Binder variants against a streptococcal restriction endonuclease subunit S

The target was restriction endonuclease subunit S from Streptococcus.

Target sequence: MVKLTTCYFCDYGSYYGNKDETTSYPIYEIPEAWRYIKFASLVNFRIGKTPPRSEATFWGTEIPWVSISDMPISGYVTNTRESISKLALKSKKIDISPKGTLLMSFKSKKIDISPKGTLLMSFKLSIGKVAILDIPATHNEAIISIFPYANKENIIRDYLMIFLPLISTLGDSKDAIKGKTLNSTSISELLIPISNHEEMKRIISKVDLLFQKVSQLFE

Starting binder sequence: DLPFRELLIKILEEGRPTKAARKQFIRSSGKFYSHFGVDQKEMEKKFEKLSDERLVNLADAVYKTVVQKAIFDKSAEETIAALARVLNNILAQ

Modelled complex:
């Protein structure tokens, strides 16, 4: 029988890390060779758009348009309930995200975007679903497409699939991510722990292996 | 039912379990103990007494434990032992 005396905080710590007056989310304990980097330094991202619904010519069957309800909890977006027309792309300057693009949804309210793709929000940040496009698609403004700058073999994309759900956790406080600590912070300022590409490849594989093995005990 | 990893992510994304997710998570938590000769139904009764808030905290601790053990390159056996401590600790509070 496994010994039953270890406290929750002893295995992972009581907090994601130390908070300062300007940091509004948990920081995980990481190995010495690792570093935290801003999300916007790691990826370029693009918020989606919703063509006016009063303009029937912007809608149709031509180009898939992802809403949050089309996204799985984890995995791949393979189809959408709605599509937009090629006219909508041209008229509203909507870009198609290619197959393989990482999508992340938000439960947040108001979203403003600078011309350089920096998200500026007056909101409580609540990261929702994270999924990969299995089809070329567009999406609404509650979703971003994520394009890692250095995405050799999709290593950064697959690593972010693992890590981004941790940002949405309740950690040391139920509201640590939602707004009390993120009252004016843009998503660009989220701190992501990273290592070199070989170490991230190892971690991706190891997380999959560990979840495979432990899930057998829970299923 | 969801695969266990997806169940954890769903609970964490929503910040509270649905009735179905709660039921599945309690069953899964009890199932864990059956692999060590402890009665699953007895353990389910203990987990059923936890609030939704504490079950979300448990899901958080489980997910973080697996990810951190991967980051520090720990074995599956070490990870399972750490998860046993996490589950025992939440029940001891």
């Amino acid at each position: 029988m496994v010994k039953l005396t270890t406290c929750y905080f002893c295995d992972y710590g009581s907090y994601y890390g130390n908070k300062d007056e300007t940091t509004s989310y948990p920081i995980y304990e990481i190995p010495e060779a690792w570093r935290y980097i801003k999300f916007a330094s790691l990826v370029n991202f693009r918020i989606g758009k919703t063509p006016p619904r009063s303009e029937a010519t912007f809608w149709g069957t031509e180009i898939p348009w992802v809403s949050i309800s089309d996204m799985p909890i984890s995995g791949y977006v393979t189809n959408t309930r709605e599509s937009i027309s090629k006219l909508a792309l041209k008229s509203k300057k909507i870009d198609i995200s290619p197959k393989g693009t990482l999508l992340m949804s938000f439960k947040s309210k108001k979203i403003d975007i600078s011309p350089k793709g920096t998200l500026l929000m007056s909101f409580k940040l609540s990261i929702g679903k994270v999924a990969i496009l299995d089809i070329p698609a567009t999406h609404n403004e509650a979703i971003i497409s994520i394009f890692p700058y250095a995405n050799k073999e999709n290593i950064i994309r697959d690593y972010l699939m693992i890590f981004l759900p941790l940002i949405s956790t309740l950690g040391d406080s139920k509201d640590a991510i939602k707004g009390k600590t993120l009252n004016s912070t843009s998503i660009s300022e989220l701190l992501i722990p990273i290592s070199n590409h070989e170490e991230m490849k190892r971690i991706i594989s190891k997380v999959d292996l560990l979840f495979q093995k432990v899930s057998q005990l829970f299923e | 039912d969801l695969p266990f990893r997806e169940l954890l992510i769903k609970i964490l994304e929503e910040g509270r379990p649905t009735k179905a997710a709660r039921k599945q998570f309690i069953r899964s938590s009890g199932k864990f103990y059956s692999h060590f000769g402890v009665d699953q139904k007895e353990m389910e009764k203990k987990f059923e007494k936890l609030s939704d808030e504490r079950l979300v905290n448990l899901a958080d601790a489980v997910y973080k434990t697996v990810v951190q053990k991967a980051i520090f390159d720990k074995s599956a056996e070490e990870t399972i032992a750490a998860l046993a401590r996490v589950l025992n600790n939440i029940l001891a509070q």

Nothing was measured at the bench: all structures and effects on binding were computed predictions.

1. Swapping binder lysine 64 to glycine strengthened predicted binding, and this mutant replaced the start as the reference. In helix 4, the lysine had rested against target Tyr28 and Leu166, whereas glycine only grazed Leu166. Since less contact did better, a long, charged side chain may have been an awkward fit for this largely nonpolar spot.

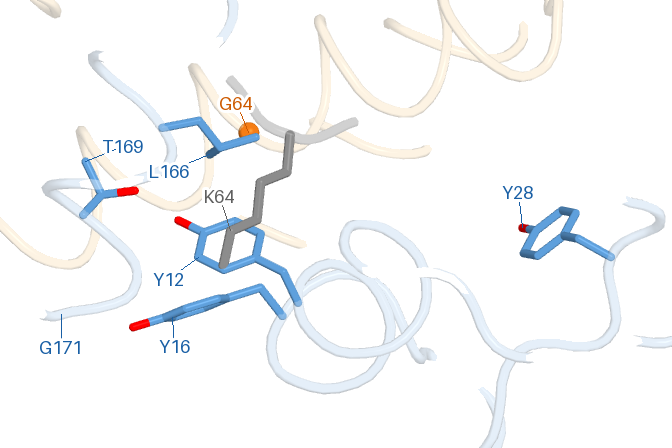
Lysine 64 to glycine near target Tyr28 and Leu166, with the old side chain gray, the new residue orange and target residues blue. Here and below, any dashes link polar atoms that lie close in one sampled model; the text follows the consensus of the predictions, so the two can differ.

2. Phenylalanine 4 to methionine with lysine 74 to tyrosine scored level with the reference and was not kept. In helix 1, Met4 retained contact with target Ser215 and Phe218 and the backbone hydrogen bond to Glu219, though it no longer packed against that glutamate. Binder loop position 74 bonded to target Lys206 through its backbone, which tyrosine could also do.

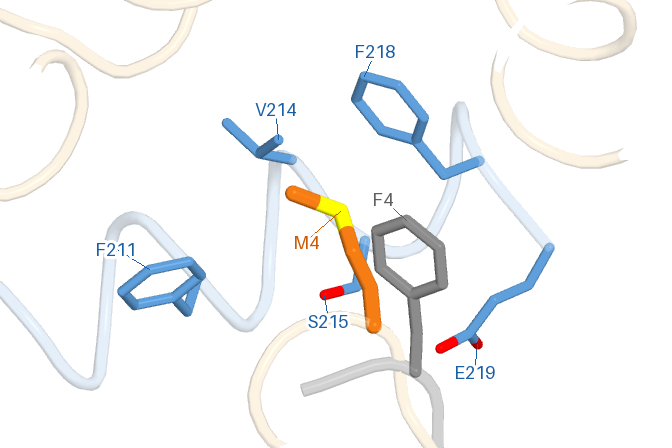
Phenylalanine 4 to methionine, with target Ser215, Phe218 and Glu219.

3. With leucine 12 to glutamine and serine 28 to leucine, predicted binding was essentially unchanged, so the reference stood. Binder position 12 traded contact with target Thr169 for a light touch on Pro165. In helix 2, Leu28 still lay against target Phe218 but lacked the hydroxyl that had bonded to its backbone. The pose shifted, and a new hydrogen bond from binder His35 to the target's Leu217 backbone may have compensated.

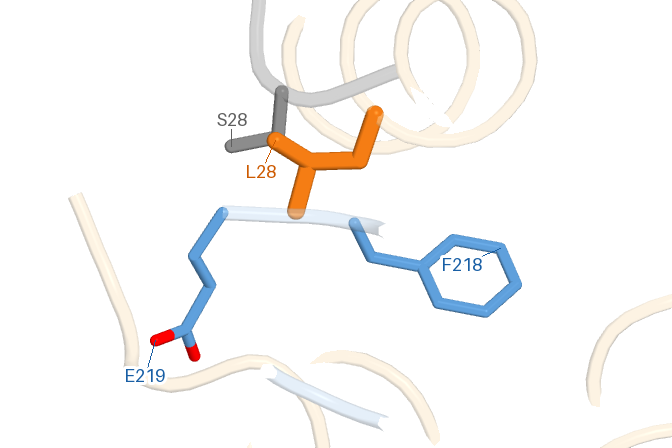
Serine 28 to leucine beside target Phe218 and Glu219.

4. Leucine 12 to isoleucine, on its own, ranked about the same and was set aside. This helix 1 side chain moved from target Thr169 to Pro165, and binder Asp60 also stopped packing against that threonine. The two arrangements were apparently of similar worth.

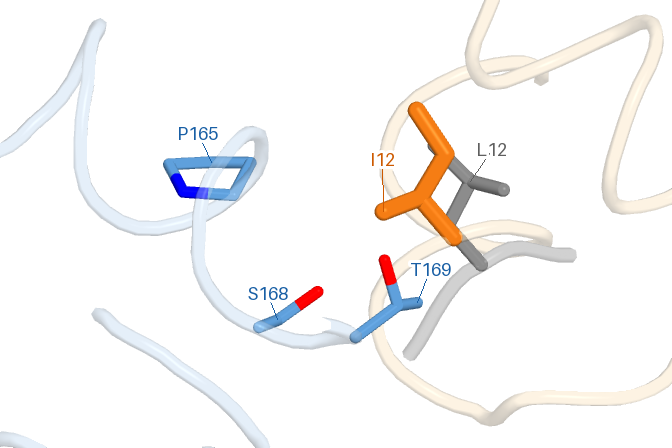
Leucine 12 to isoleucine near target Pro165, Ser168 and Thr169.

5. The mutant combining tyrosine 63 to methionine and threonine 79 to phenylalanine scored below the reference and was dropped. Binder Met63 still reached target Leu166 and Phe211 but lost Pro165 and the hydrogen bond to the Ile162 backbone. In helix 5, Phe79 lay across target Leu210, Lys213 and Val214, a patch threonine had hardly reached, and the pose moved. The missing tyrosine hydroxyl was a plausible cause, but so was the added bulk at 79.

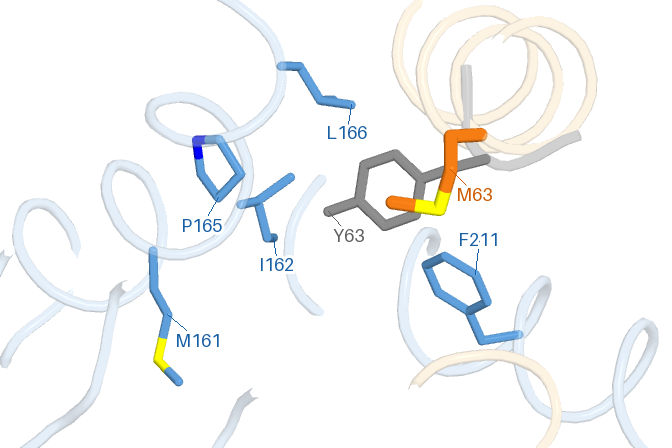
Tyrosine 63 to methionine among target Ile162, Pro165, Leu166 and Phe211.

6. Changing lysine 69 to tyrosine made no real difference to the ranking, and lysine stayed. Either side chain only brushed target Leu210, suggesting that this helix 4 position was too peripheral for an aromatic ring to help.

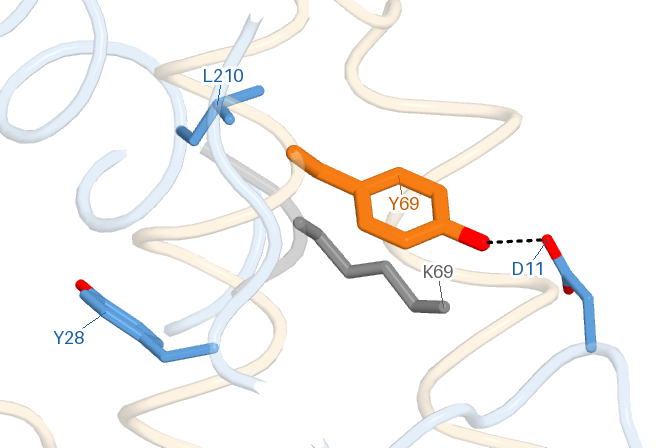
Lysine 69 to tyrosine, with target Asp11, Tyr28 and Leu210.

7. Glutamine 68 to leucine plus aspartate 73 to tyrosine reduced predicted binding, and neither was retained. Binder Leu68 made fuller contact with target Phe9 and Tyr28. In the binder loop, Tyr73 hydrogen-bonded to target Glu199 and Arg202 but gave up aspartate's salt bridges to Arg202 and Lys206. The pose shifted, and binder Ala70 and Ile71 lost their backbone bonds to target Arg202. Removing a negative charge from this basic patch probably hurt, although neither swap was tried alone.

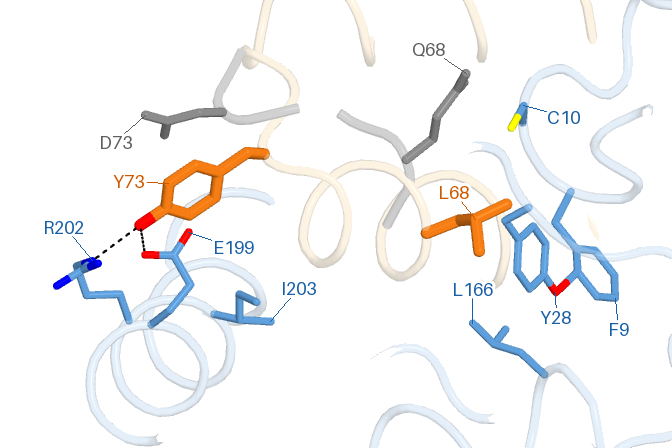
Aspartate 73 to tyrosine and glutamine 68 to leucine, with target Phe9, Tyr28, Glu199 and Arg202.

8. Glutamate 13 to threonine together with aspartate 60 to lysine was superior by the score and became the reference. In a shifted pose, binder Thr13 kept contact with target Gly128 and Lys129, added Pro165 and formed a backbone-to-backbone hydrogen bond with Ile127. Binder Asp60 had hydrogen-bonded to target Tyr12 and Thr169; lysine instead bonded to the Thr169 backbone and lay against Leu170. A compact threonine may have let helix 1 settle closer, or lysine's long carbon chain may have suited the leucine, but the credit could not be divided.

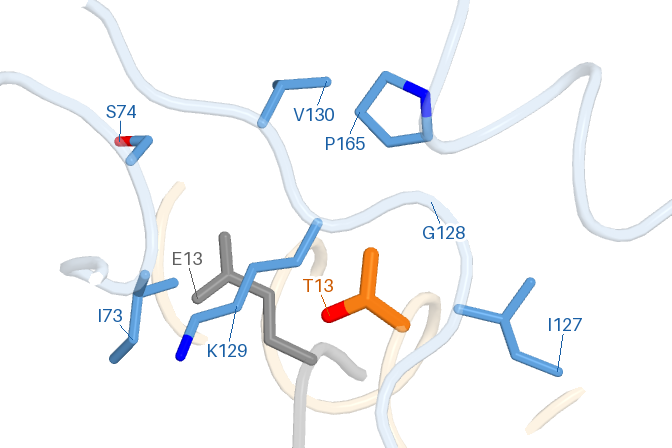
Glutamate 13 to threonine near target Ile127, Gly128, Lys129 and Pro165.

9. For threonine 13 to serine with lysine 74 to tyrosine, the score was comparable, and the reference held. As the pose adjusted, binder Ser13 kept target Gly128, lost Lys129 and Pro165, and made its backbone bond to Lys107 instead of Ile127. Binder Tyr74 again preserved the backbone bond to target Lys206. Gains elsewhere, including binder Tyr63 against target Pro165, may have balanced the losses.

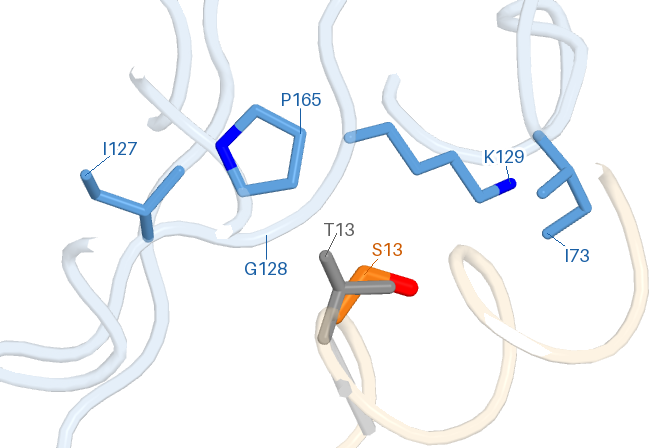
Threonine 13 to serine, with target Ile127, Gly128 and Lys129.

10. Pairing leucine 12 to isoleucine with phenylalanine 72 to aspartate improved predicted binding, and both were carried forward. Binder Ile12 sat against target Leu166 and Thr169, where leucine had only skimmed Pro165 and Thr169. At the end of helix 4, Phe72 had covered target Glu29, Ile30 and Pro31, while aspartate scarcely reached Glu29. The isoleucine had been neutral in mutant 4, which hinted at a role for Asp72, but that was on an earlier reference. The contacts did not explain how aspartate would help.

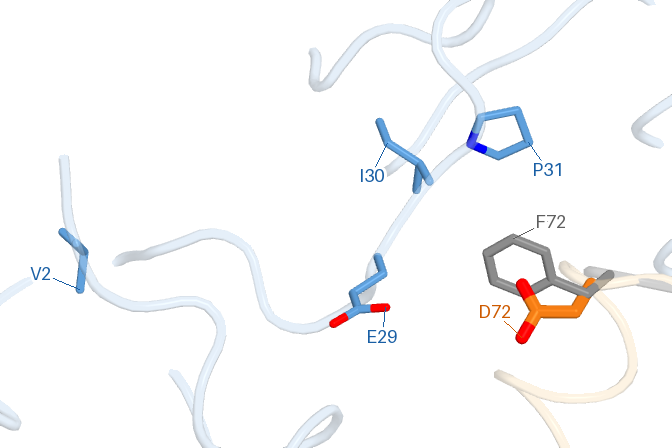
Phenylalanine 72 to aspartate beside target Glu29, Ile30 and Pro31.

11. Isoleucine 71 to methionine ranked alongside the new reference and was not adopted. Methionine kept target Tyr28, Trp34 and Phe163 and the backbone bond to Arg202, exchanging Pro31 for Pro193 and Ile203. This aromatic pocket seemed to accept either hydrophobic side chain.

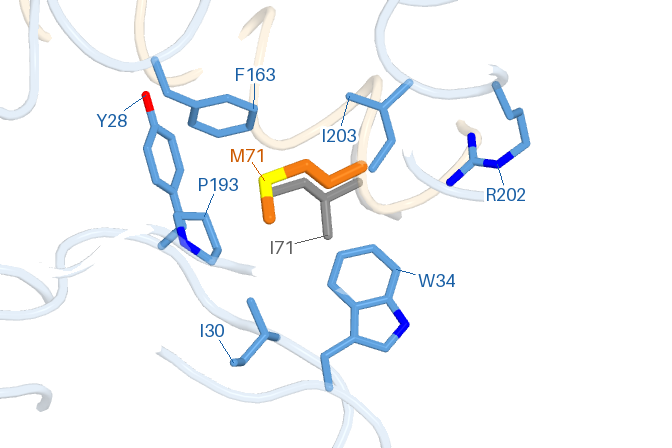
Isoleucine 71 to methionine among target Tyr28, Trp34, Phe163 and Ile203.

12. When tyrosine 63 to methionine was combined with alanine 70 to glutamate, predicted binding was weaker, and the pair was discarded. Binder Met63 kept target Phe211 but lost Leu166 and the bond to the Ile162 backbone. Binder Glu70 preserved alanine's contacts and added a salt bridge to target Arg202. Both mutants carrying Met63 had now ranked worse, which suggested that the tyrosine mattered, though neither isolated it.

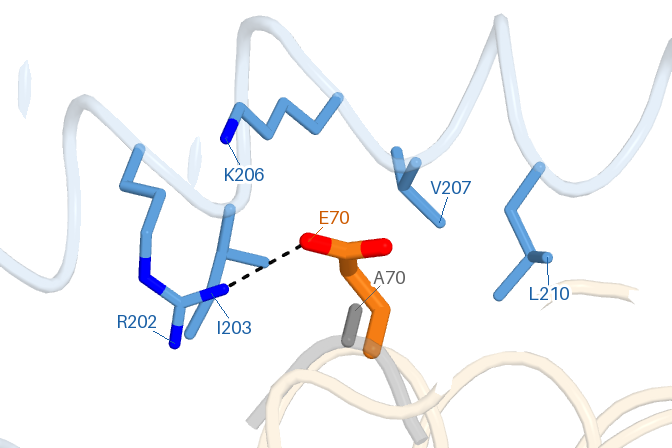
Alanine 70 to glutamate near target Arg202, Lys206 and Val207.

13. Phenylalanine 4 to methionine with glycine 15 to phenylalanine scored far below the reference and was rejected. Binder Phe4 had touched target Ser215, Phe218 and Glu219, while Gly15, in a binder loop, had no consistent partner. The mutant could not be placed reliably on the target, leaving no new contacts to interpret. Because Met4 had been tolerated in mutant 2, suspicion fell on position 15, where the loop may have needed glycine's flexibility or small size.

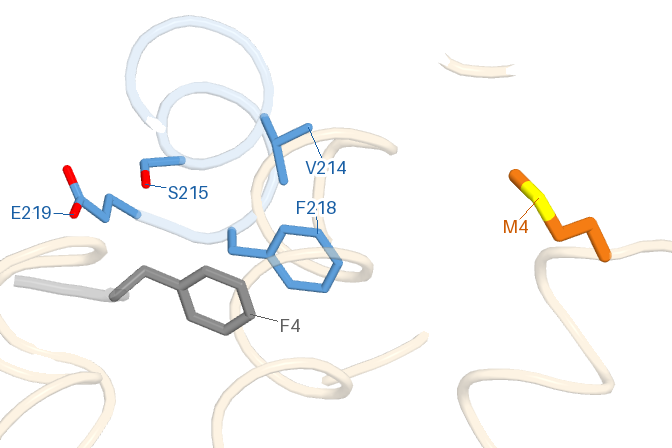
Phenylalanine 4 to methionine, overlaid on the reference pose, with target Ser215, Phe218 and Glu219.

14. The single swap of phenylalanine 32 to valine left predicted binding about where it was and was not kept. In helix 2, valine held on to target Phe218 but lost both packing and a backbone hydrogen bond with Leu217. Binder Phe4 moved toward target Phe211 and Val214, and binder Lys31 met target Phe218, possibly making up the difference.

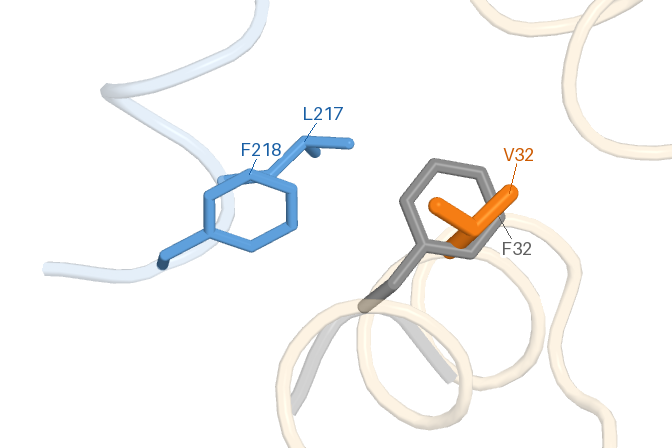
Phenylalanine 32 to valine beside target Leu217 and Phe218.

15. Serine 28 to valine and histidine 35 to phenylalanine together roughly tied with the reference, which remained in place. Binder Val28 touched target Phe218 without serine's hydrogen bond, and binder Phe35 rested on target Leu217 as histidine had. As in mutant 3, the serine's bond looked dispensable.

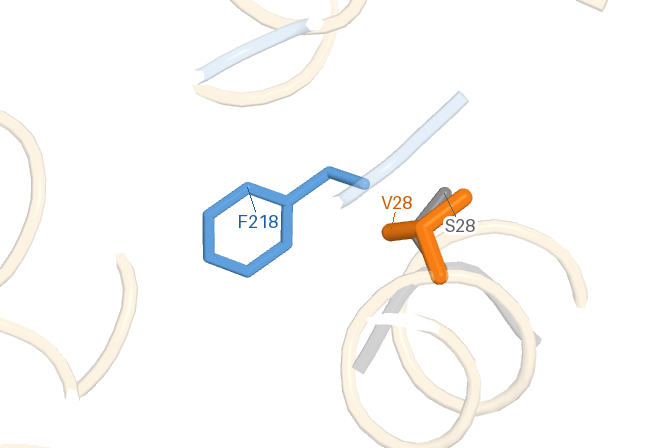
Serine 28 to valine next to target Phe218.

16. Leucine 8 to tyrosine with alanine 70 to valine ranked much like the reference and was not taken up. Binder Leu8 had contacted target Phe211, whereas tyrosine only grazed Phe218. Binder Val70 added target Ile203 and Leu210 to alanine's partners, but binder Asp73 and Lys74 lost their polar links to target Lys206. These gains and losses may have cancelled.

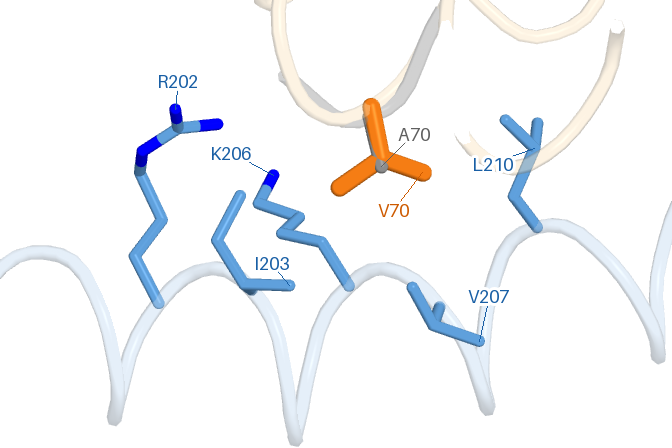
Alanine 70 to valine among target Ile203, Lys206, Val207 and Leu210.

The best design overall was mutant 10, which ranked far better than the start and had a confidently predicted interface. It carried leucine 12 to isoleucine, glutamate 13 to threonine, aspartate 60 to lysine, lysine 64 to glycine and phenylalanine 72 to aspartate.

Final binder sequence: DLPFRELLIKIITEGRPTKAARKQFIRSSGKFYSHFGVDQKEMEKKFEKLSDERLVNLAKAVYGTVVQKAIDDKSAEETIAALARVLNNILAQ

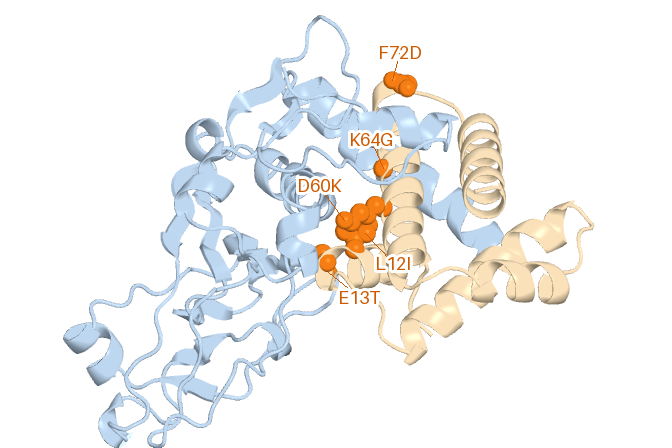
The whole final complex, with the target pale blue, the binder pale orange and side chains that differ from the start as orange spheres.

For this target, the predictions favored a broad hydrophobic face with polar anchors. On binder helix 4, that meant tyrosine at 63 to bond to the target's Ile162 backbone, glycine rather than lysine at 64, and isoleucine or methionine at 71 for the target pocket of Tyr28, Trp34 and Phe163. Binder Asp73 complemented target Arg202 and Lys206. Around target residues 127–129 and 165–170, the favored binder set was Ile12, a small polar residue at 13 and Lys60, all introduced in paired swaps, as was Asp72.

Binder positions 4, 28, 32 and 35 covered the target's C-terminal end and tolerated the nonpolar alternatives tried, apart from Met4 when paired with Phe15. Binder Val66, Val67, the nonpolar face of helix 5 and Arg5, which formed a salt bridge with target Asp208, also carried the interface but were never varied. With the caveat that each came from a double mutant, the predictions argued against replacing Tyr63, removing the charge at 73 and, above all, putting a bulky residue in place of Gly15.